Designing a minibinder for gluconolactonase

The target is gluconolactonase: MHIRELATGLQFPEGPVAMDDGSVLLVEIARGTLTRVRHDGLVQVVADLGGGPNGAAMGPDGAVYVCNNGGFRWHTEADGCHRPVGQADDYSGGRIERVNLATGRAERLYDTADGGALCGPNDIVFDAQGGFYFTDLGKTRERDMDRGGVFYGHGDGSGAHAVARPVMTPNGIALSPDGRTLYYAETEGAQLWAFDITAPGRVRKDGWPSPHGGRMLCASPGGHYQRFDSMATDALGNLCVATLLHGGITIVAPDGSSCEHVPLPDRYTTNICFGGRDMRTAYITLSGSGRLIAIDDWPTPGLRLNFQA

The starting binder is: MDFSRQAPPGSSREVREAFGLFKYWKWYVFTFRRRRDDGYEEALRRLDRTFDRLAALLEAEGLAEFLAEVREYFF

Structure prediction before any mutation:
Amino acid sequence: MHIRELATGLQFPEGPVAMDDGSVLLVEIARGTLTRVRHDGLVQVVADLGGGPNGAAMGPDGAVYVCNNGGFRWHTEADGCHRPVGQADDYSGGRIERVNLATGRAERLYDTADGGALCGPNDIVFDAQGGFYFTDLGKTRERDMDRGGVFYGHGDGSGAHAVARPVMTPNGIALSPDGRTLYYAETEGAQLWAFDITAPGRVRKDGWPSPHGGRMLCASPGGHYQRFDSMATDALGNLCVATLLHGGITIVAPDGSSCEHVPLPDRYTTNICFGGRDMRTAYITLSGSGRLIAIDDWPTPGLRLNFQA
Amino acid sequence: MDFSRQAPPGSSREVREAFGLFKYWKWYVFTFRRRRDDGYEEALRRLDRTFDRLAALLEAEGLAEFLAEVREYFF
């Protein structure tokens, strides 16, 4: 496995989106930007969004849809690791933004769902119908927290609703190859969860013992604390889940029964997406050290996302 | 409270999942202990039920020492 370093000096990069022209779009949570990393190495700010842009996906209209968490408070460790430590003092509210790539113009698409305010939108994936699932991580403060959930929004801005609310620290989100299973990662609990999709934005809800109607796919499947962040599906339906602290990508079977781990040199490995020829290039954010890397010989092709362009 | 604690090495998938569910509700109850939300009373009931399920599973699989650790640490 050969690691290529595509960019450095990024301010807590996340939400990578592989582009067919060989560039990678990403967000810099701490910088408040949507940023393009070109194939020639040039790093360009596409849009200044403020807050904390955390996740991104290409939509059916060619725009980029951004989960904006409203901002984190930051700490830099003695070793240079840059990491979030809570809600920003200047927190500006959780929101979904839609960005025109040609102009950098951004608009606020949603800041509520079902009449309730969004807290900290985190990760996002489109279905084939032009709507999207997203997570809201919530916001943790010194003495309390606001919880988020799993949501569905229409790409045209016509409305957003809760799939499951409230949920404790939902982070990564992904679809199965056939689009019939929705997965999300619960970060602090080290769990992966699944919902069976019955219609766009609608899922089957399990009763007890589920806390929110989802079925538990696995809990700490590697036998140690696996603080899961964001994820992408490969073409076989495996979940490739960025794993904090342990550092790297945990690859979990679609039924949750087994996992393998690909170690990477950053305790804040936060996200992965797929692109390149044959979908065999993994683009990975090493967020604590401010890097974007690529691995061209990924063992299984990634799942090509809806509207990936 | 350290929610990163794990079941013993070699524990079954059922044990790891039951412990995960117990920890989920314990974390909820711990987080909101000072400023109880509308769901807090139900979370207390869910915590009790997930603990009972976990305890029964641990006893059935011969993990009485781990059950004792869970009782001592989380309660």
């Amino acid at each position: 496995m050969h690691i290529r370093e595509l960019a450095t000096g990024l301010q807590f990069p996340e939400g990578p989106v592989a582009m067919d022209d060989g560039s990678v779009l990403l967000v810099e949570i701490a910088r408040g930007t949507l940023t393009r990393v070109r194939h020639d190495g040039l790093v360009q700010v596409v849009a200044d969004l403020g807050g904390g842009p955390n996740g991104a996906a290409m939509g059916p209209d060619g725009a980029v849809y951004v989960c904006n968490n409203g901002g984190f408070r930051w700490h830099t460790e003695a070793d240079g690791c840059h990491r979030p430590v809570g809600q920003a003092d200047d927190y500006s509210g959780g929101r979904i933004e839609r960005v025109n790539l040609a102009t950098g113009r951004a608009e606020r698409l949603y800041d509520t769902a079902d009449g309730g305010a969004l807290c900290g939108p985190n990760d996002i994936v489109f279905d084939a119908q032009g709507g999207f699932y997203f997570t809201d991580l919530g916001k943790t403060r010194e003495r309390d927290m606001d919880r988020g959930g799993v949501f569905y929004g229409h790409g045209d801005g016509s409305g957003a609703h809760a799939v499951a609310r409230p949920v404790m620290t939902p982070n990564g989100i992904a679809l199965s190859p056939d689009g019939r299973t929705l997965y999300y990662a619960e970060t602090e609990g080290a769990q992966l969860w699944a919902f069976d999709i019955t219609a766009p934005g609608r899922v089957r809800k399990d009763g007890w013992p589920s806390p929110h109607g989802g079925r538990m796919l696995c809990a700490s499947p590697g036998g140690h604390y696996q603080r899961f962040d964001s994820m992408a599906t490969d073409a076989l339906g495996n979940l490739c889940v960025a794993t904090l602290l342990h550092g790297g990508i945990t690859i979990v079977a679609p039924d949750g029964s087994s996992c393998e781990h690909v170690p990477l040199p950053d305790r804040y490995t936060t996200n992965i997406c797929f692109g390149g020829r044959d979908m065999r290039t993994a683009y990975i954010t090493l967020s604590g050290s401010g890097r974007l890397i690529a691995i061209d010989d990924w063992p299984t092709p990634g799942l090509r996302l809806n509207f990936q362009a | 409270m350290d929610f990163s604690r794990q079941a013993p090495p070699g524990s079954s998938r059922e044990v790891r999942e039951a412990f995960g569910l117990f920890k989920y509700w314990k974390w909820y109850v711990f987080t909101f202990r000072r400023r109880r939300d509308d769901g807090y009373e139900e979370a207390l009931r869910r915590l009790d039920r997930t603990f009972d399920r976990l305890a029964a599973l641990l006893e059935a699989e011969g993990l009485a020492e781990f059950l004792a650790e869970v009782r001592e640490y989380f309660f």

Nothing here comes from a binding experiment; every structure and outcome is a computed prediction.

Step 1 makes two replacements in the starting binder, our first lead. Its loop residue D37 forms a salt bridge with target R147, and R49, on helix 2, rests against target W208. Does the D37G, R49D variant bind less well than the current lead?

Prediction: Yes, less well, so the lead stays. D49 still meets W208, but G37 makes no lasting contact. The lost salt bridge is a plausible cause, though the two replacements cannot be judged separately.

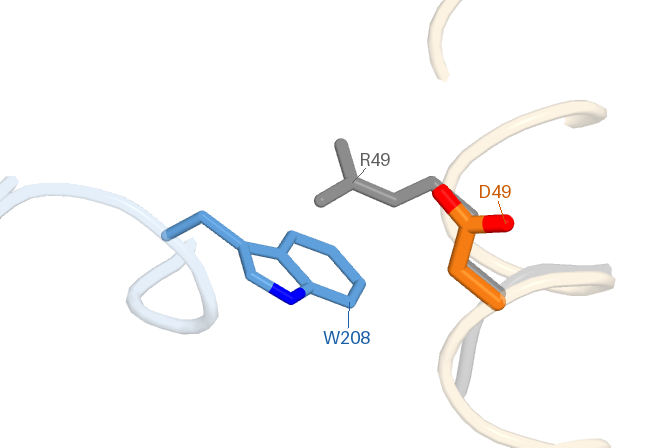
R49D beside target W208, with the old side chain in gray, the new one in orange and the target in blue. Throughout, dashed lines are the polar contacts of just the one model drawn; only those that persist from model to model count as bonds in the text.

Step 2 concerns binder R16, on helix 1, which only grazes target A219, S220 and P221. If I introduce R16L, does binding go down?

Prediction: No, it holds about steady, and the lead is unchanged. Leucine just brushes A219. The arginine probably contributes little in this design.

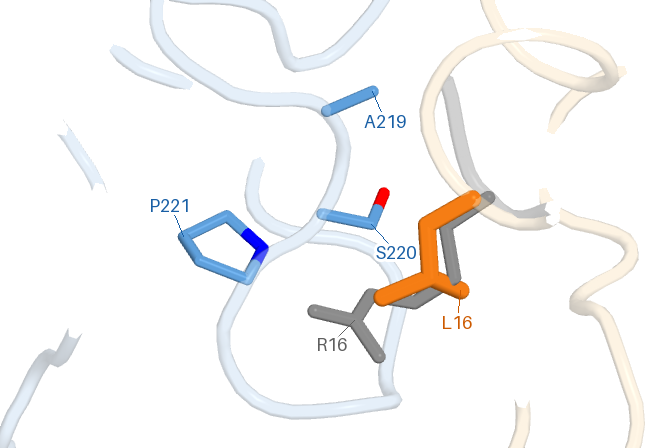
R16L near target A219, S220 and P221.

Step 3 returns to binder R49, lying against target W208. Is it true or false that R49A makes a weaker binder?

Prediction: False; binding barely shifts, and the lead keeps R49. Alanine still reaches W208, suggesting that this contact needs neither a long side chain nor a positive charge.

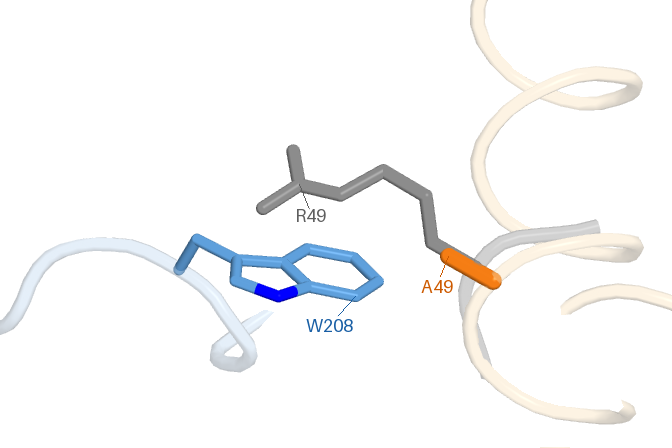
R49A beside target W208.

Step 4 changes two binder residues. Loop residue Q6 hydrogen-bonds to target S220 and lies against H224 and Y225, while R13, on helix 1, hydrogen-bonds to the backbone of target L217 and D255. With Q6E and R13Q, would you call the result a stronger or weaker binder?

Prediction: Much weaker, and the pair is dropped. The binder shifts position: E6 now bonds to the backbone of target G223, and Q13 hardly reaches L217. Binder S4 and E17 also lose touch with target Y225 and M216, respectively. Either replacement could be responsible.

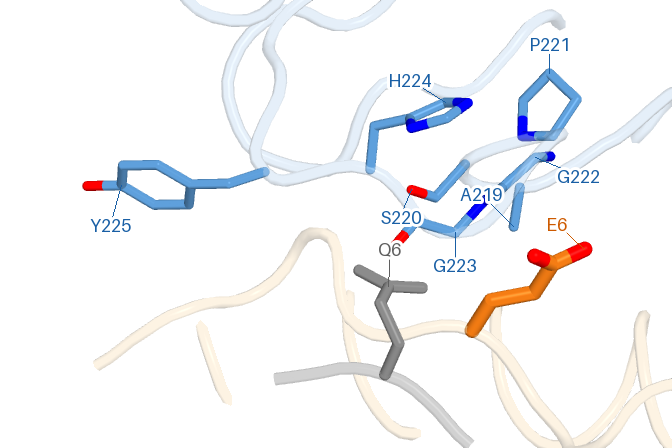
Q6E along the target stretch from A219 to Y225.

Step 5 takes R13Q alone, replacing the arginine that bonds to the backbone of target L217 and D255. Does it damage binding?

Prediction: It does; binding suffers badly, and the lead stands. Q13 only skims L217, and both backbone bonds are gone. Glutamine can donate hydrogen bonds, but it probably lacks the reach and charge that let arginine engage these carbonyl oxygens. This replacement suffices for a large loss, leaving the effect of Q6E unknown.

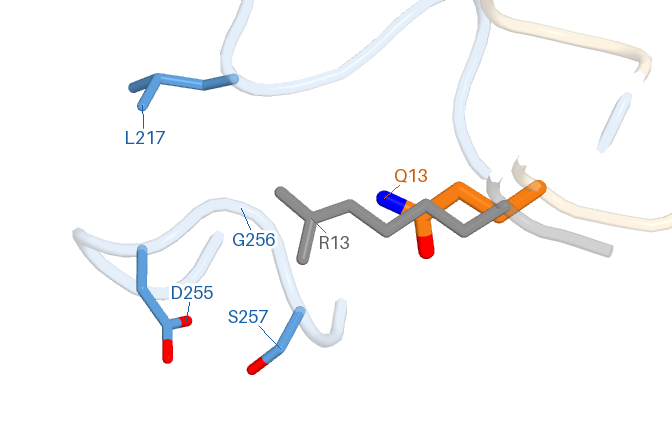
R13Q near target L217 and D255.

Step 6 tries leucine in place of the same arginine and its bonds to target L217 and D255. Does the R13L variant bind less well than the current lead?

Prediction: Yes, far less well, and it is set aside. The model finds no reliable placement for the binder, so new contacts cannot be read. Leucine's side chain cannot form hydrogen bonds, which is a likely reason.

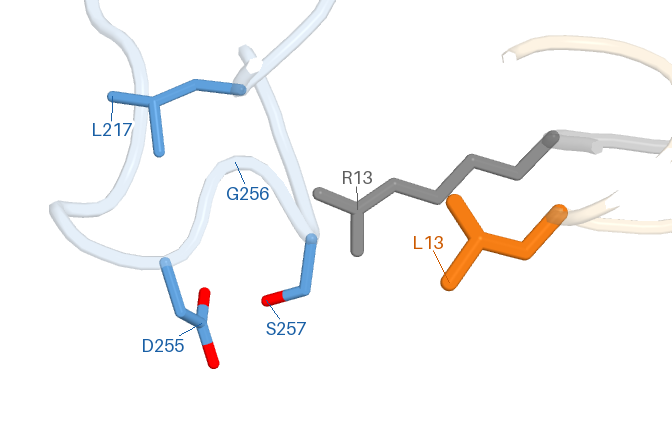
R13L with target L217, D255, G256 and S257.

Step 7 again replaces binder R13, the partner of the target's L217 and D255 backbone. If I introduce R13H, does binding go down?

Prediction: Yes, it drops, though less steeply than with glutamine or leucine, and R13 stays. Histidine settles against target C218. That contact may offer some compensation, but the ring seems too short to restore arginine's bonds.

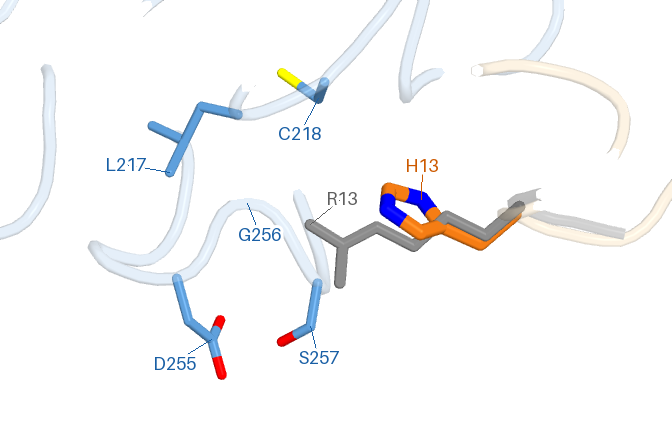
R13H near target L217, C218 and D255.

Step 8 moves to binder R53, on helix 2, which makes only glancing contact with target P209. Is it true or false that R53E makes a weaker binder?

Prediction: False, it becomes stronger, and this variant is now the current lead. E53 lies against target W208 and hydrogen-bonds to it. A carboxylate can accept a bond from tryptophan's ring NH, which arginine cannot, and that may explain the gain.

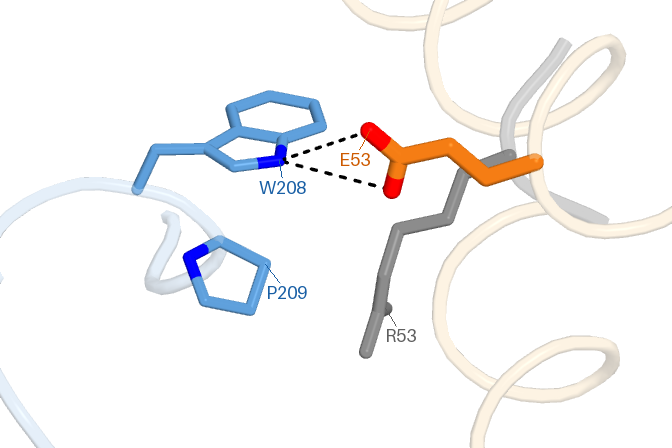
R53E beside target W208 and P209.

Step 9 looks at binder R46, another helix 2 residue leaning on target W208. If R46M were made, would you call the result stronger or weaker?

Prediction: Neither; it is comparable to before and is not adopted. Methionine keeps the W208 contact, apparently standing in for the nonpolar stem of arginine.

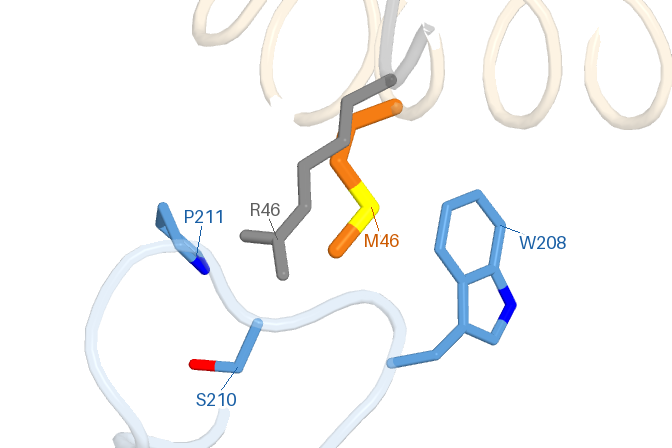
R46M near target W208, S210 and P211.

Step 10 puts glutamine in place of that same R46, against target W208. Does R46Q damage binding?

Prediction: It doesn't; binding improves, and R46Q joins R53E in the current lead. Q46 touches both W208 and P209. Binder Y24 gains a bond to the target's M168 backbone and binder W25 reaches W208, while binder R49 and T50 slip off that tryptophan. Removing the charge seems insufficient, since methionine does that too; a subtle reseating of the binder may be what helps.

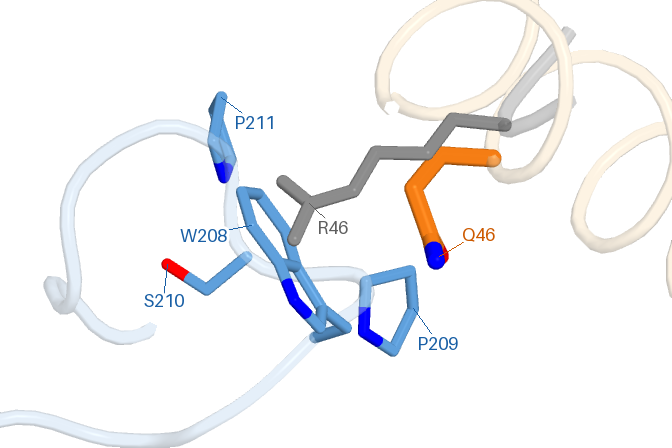
R46Q beside target W208 and P209.

Step 11 alters two residues on the binder's helix 1: E17, which touches target M216, and T31, which touches target M145. Does the E17D, T31D variant bind less well than the current lead?

Prediction: No, it binds better, and both replacements are carried forward. D17 keeps M216 and adds a hydrogen bond to the backbone of target A219, while D31 forms a salt bridge with target R147. Binder R16 also closes in on target S220 and G223. Both new polar contacts could help, and neither replacement can take sole credit.

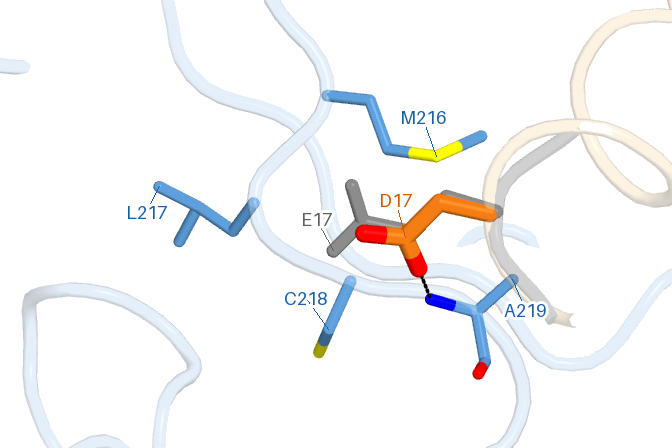
E17D beside target M216 and A219.

Step 12 turns to binder R35, on helix 1. It bonds to the backbone of target M145 and lies against target R147, despite their like charges. If I introduce R35K, does binding go down?

Prediction: No, it holds roughly steady, so the lead keeps R35. Lysine preserves both contacts and adds a salt bridge to target D144, but comes near the positive charge of target R141. The attraction and repulsion may cancel.

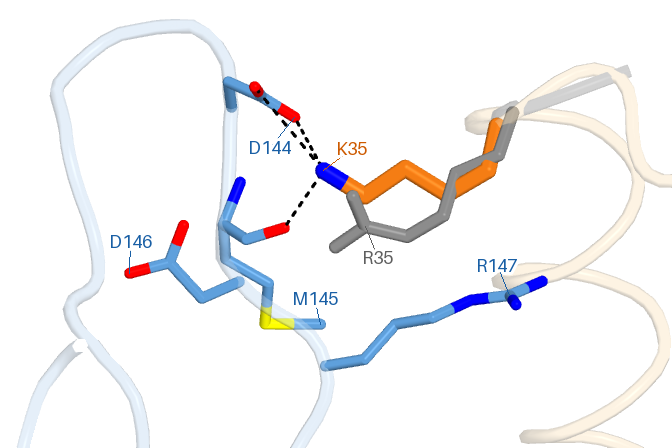
R35K near target D144, M145 and R147.

Step 13 revisits binder D31, salt-bridged to target R147. Is it true or false that D31M makes a weaker binder?

Prediction: True, it becomes far weaker, and D31 is retained. Methionine lies against target D144 and M145 instead, and binder R16 loses its hold on target S220. Nonpolar contact appears to be a poor substitute for the charge pair, which supports a role for D31 in step 11.

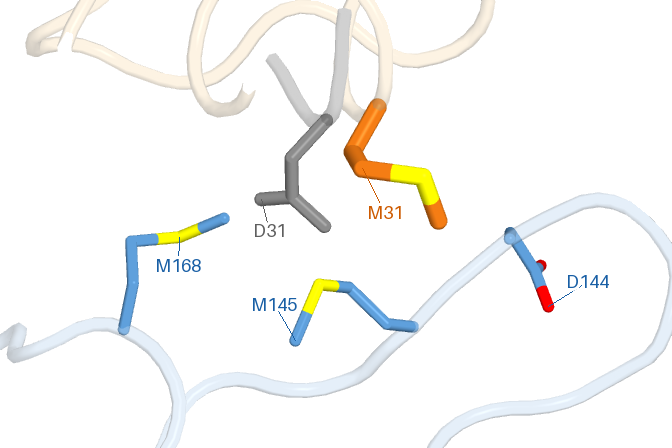
D31M near target D144, M145 and M168, with the old binder laid onto the new pose.

Step 14 examines binder Y24, on helix 1. It nestles among target M168, W193, P211 and H212, hydrogen-bonding to Y184, H212 and the M168 backbone. If Y24W were made, would you call the result stronger or weaker?

Prediction: Weaker, so the tyrosine stays. Tryptophan keeps the same close neighbors and adds target V167, but makes none of the hydrogen bonds. The salt bridge from binder D37 to target R147 also disappears. The pocket probably suits tyrosine's size and hydroxyl better than a larger ring.

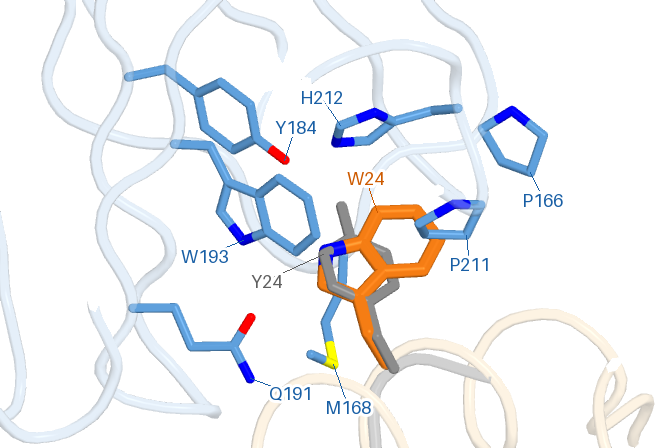
Y24W among target M168, Y184, W193, P211 and H212.

Step 15 takes up binder Q46, which in the current lead touches target W208 and bonds to it through the binder's backbone. Does Q46M damage binding?

Prediction: It doesn't; binding is stable, and the lead is unchanged. Methionine stays against W208, without the hydrogen bond. The contacts do not explain why it matches glutamine here when only glutamine helped earlier; the advantage may depend on the surrounding design.

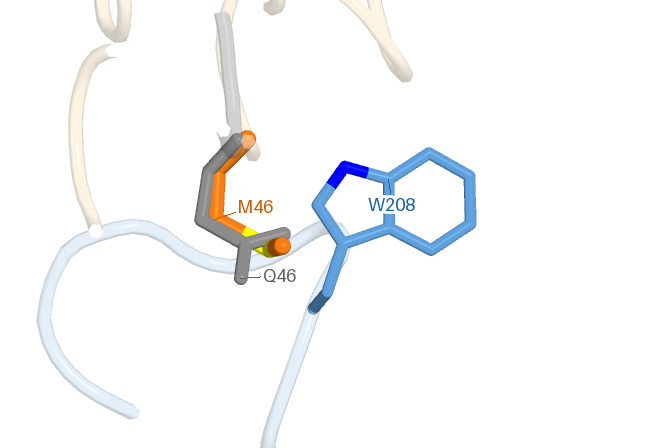
Q46M beside target W208.

Step 16 returns to binder R35, bonded to the target's M145 backbone and resting by R147. Does the R35Q variant bind less well than the current lead?

Prediction: No, about as well, and it is not taken up. Glutamine keeps both contacts and removes the like-charge pairing, with no clear benefit. Together with lysine, this suggests that a hydrogen-bond donor serves here whether charged or not.

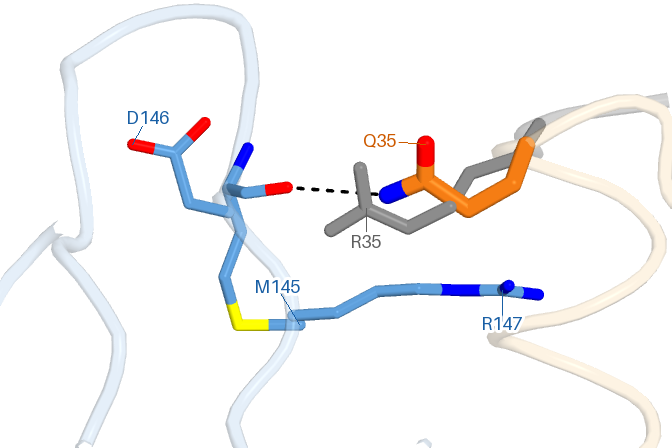
R35Q near target M145 and R147.

Step 17 tests binder R13 in the current lead, where it bonds to the backbone of target L217 and D255 and touches G256. If I introduce R13L, does binding go down?

Prediction: Yes, it drops sharply, and R13 remains. Leucine meets target S257 but makes neither bond. The binder's opening loop rearranges, with F3 and S4 reaching target E188, while binder Q6 and R16 lose their bonds to target S220. The gains made elsewhere apparently cannot cover for this arginine.

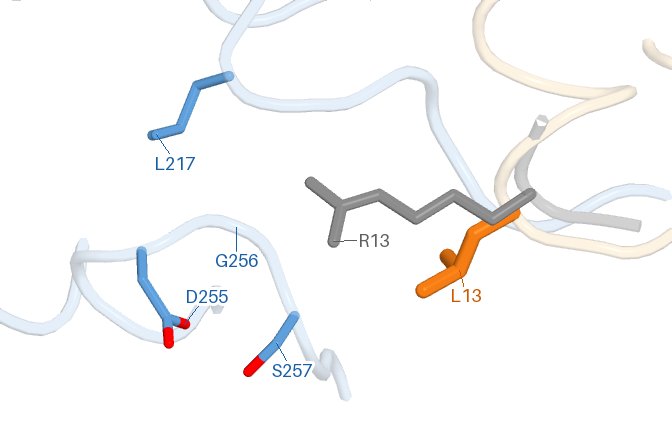
R13L near target L217, D255 and S257.

The best design overall comes from step 11. It carries E17D, T31D, R46Q and R53E and is predicted to bind far better than the starting binder, with a confidently modelled interface.

Its sequence is: MDFSRQAPPGSSREVRDAFGLFKYWKWYVFDFRRRRDDGYEEALRQLDRTFDELAALLEAEGLAEFLAEVREYFF

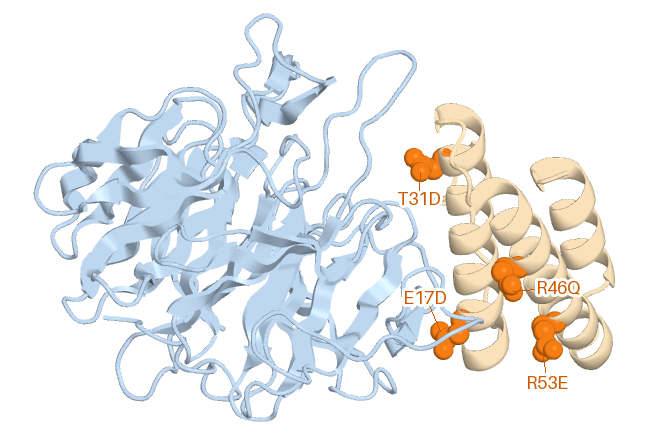
The whole final complex, with the target in pale blue, the binder in pale orange and the side chains that differ from the start as orange spheres.

What does this target want from a binder? The predictions favor three features on helix 1: arginine at 13 for the backbone of target L217 and D255, tyrosine at 24 for the pocket by target Y184 and H212, and aspartate at 31 for target R147. Binder D37 also pairs with R147 and D17 bonds to target A219, though neither was changed alone. Binder L21, W25, W27 and Y28 supply broad nonpolar contact in the model, but were never varied.

On helix 2, the predictions favor glutamate at 53 and glutamine at 46, both facing target W208, with methionine comparable at 46 in the best design. Binder positions 16, 35 and 49 look more forgiving, since each accepts at least one other side chain. The changes to avoid, as modelled, are glutamine, leucine or histidine at 13, tryptophan at 24 and methionine at 31, each of which gives up a well-placed hydrogen bond or salt bridge.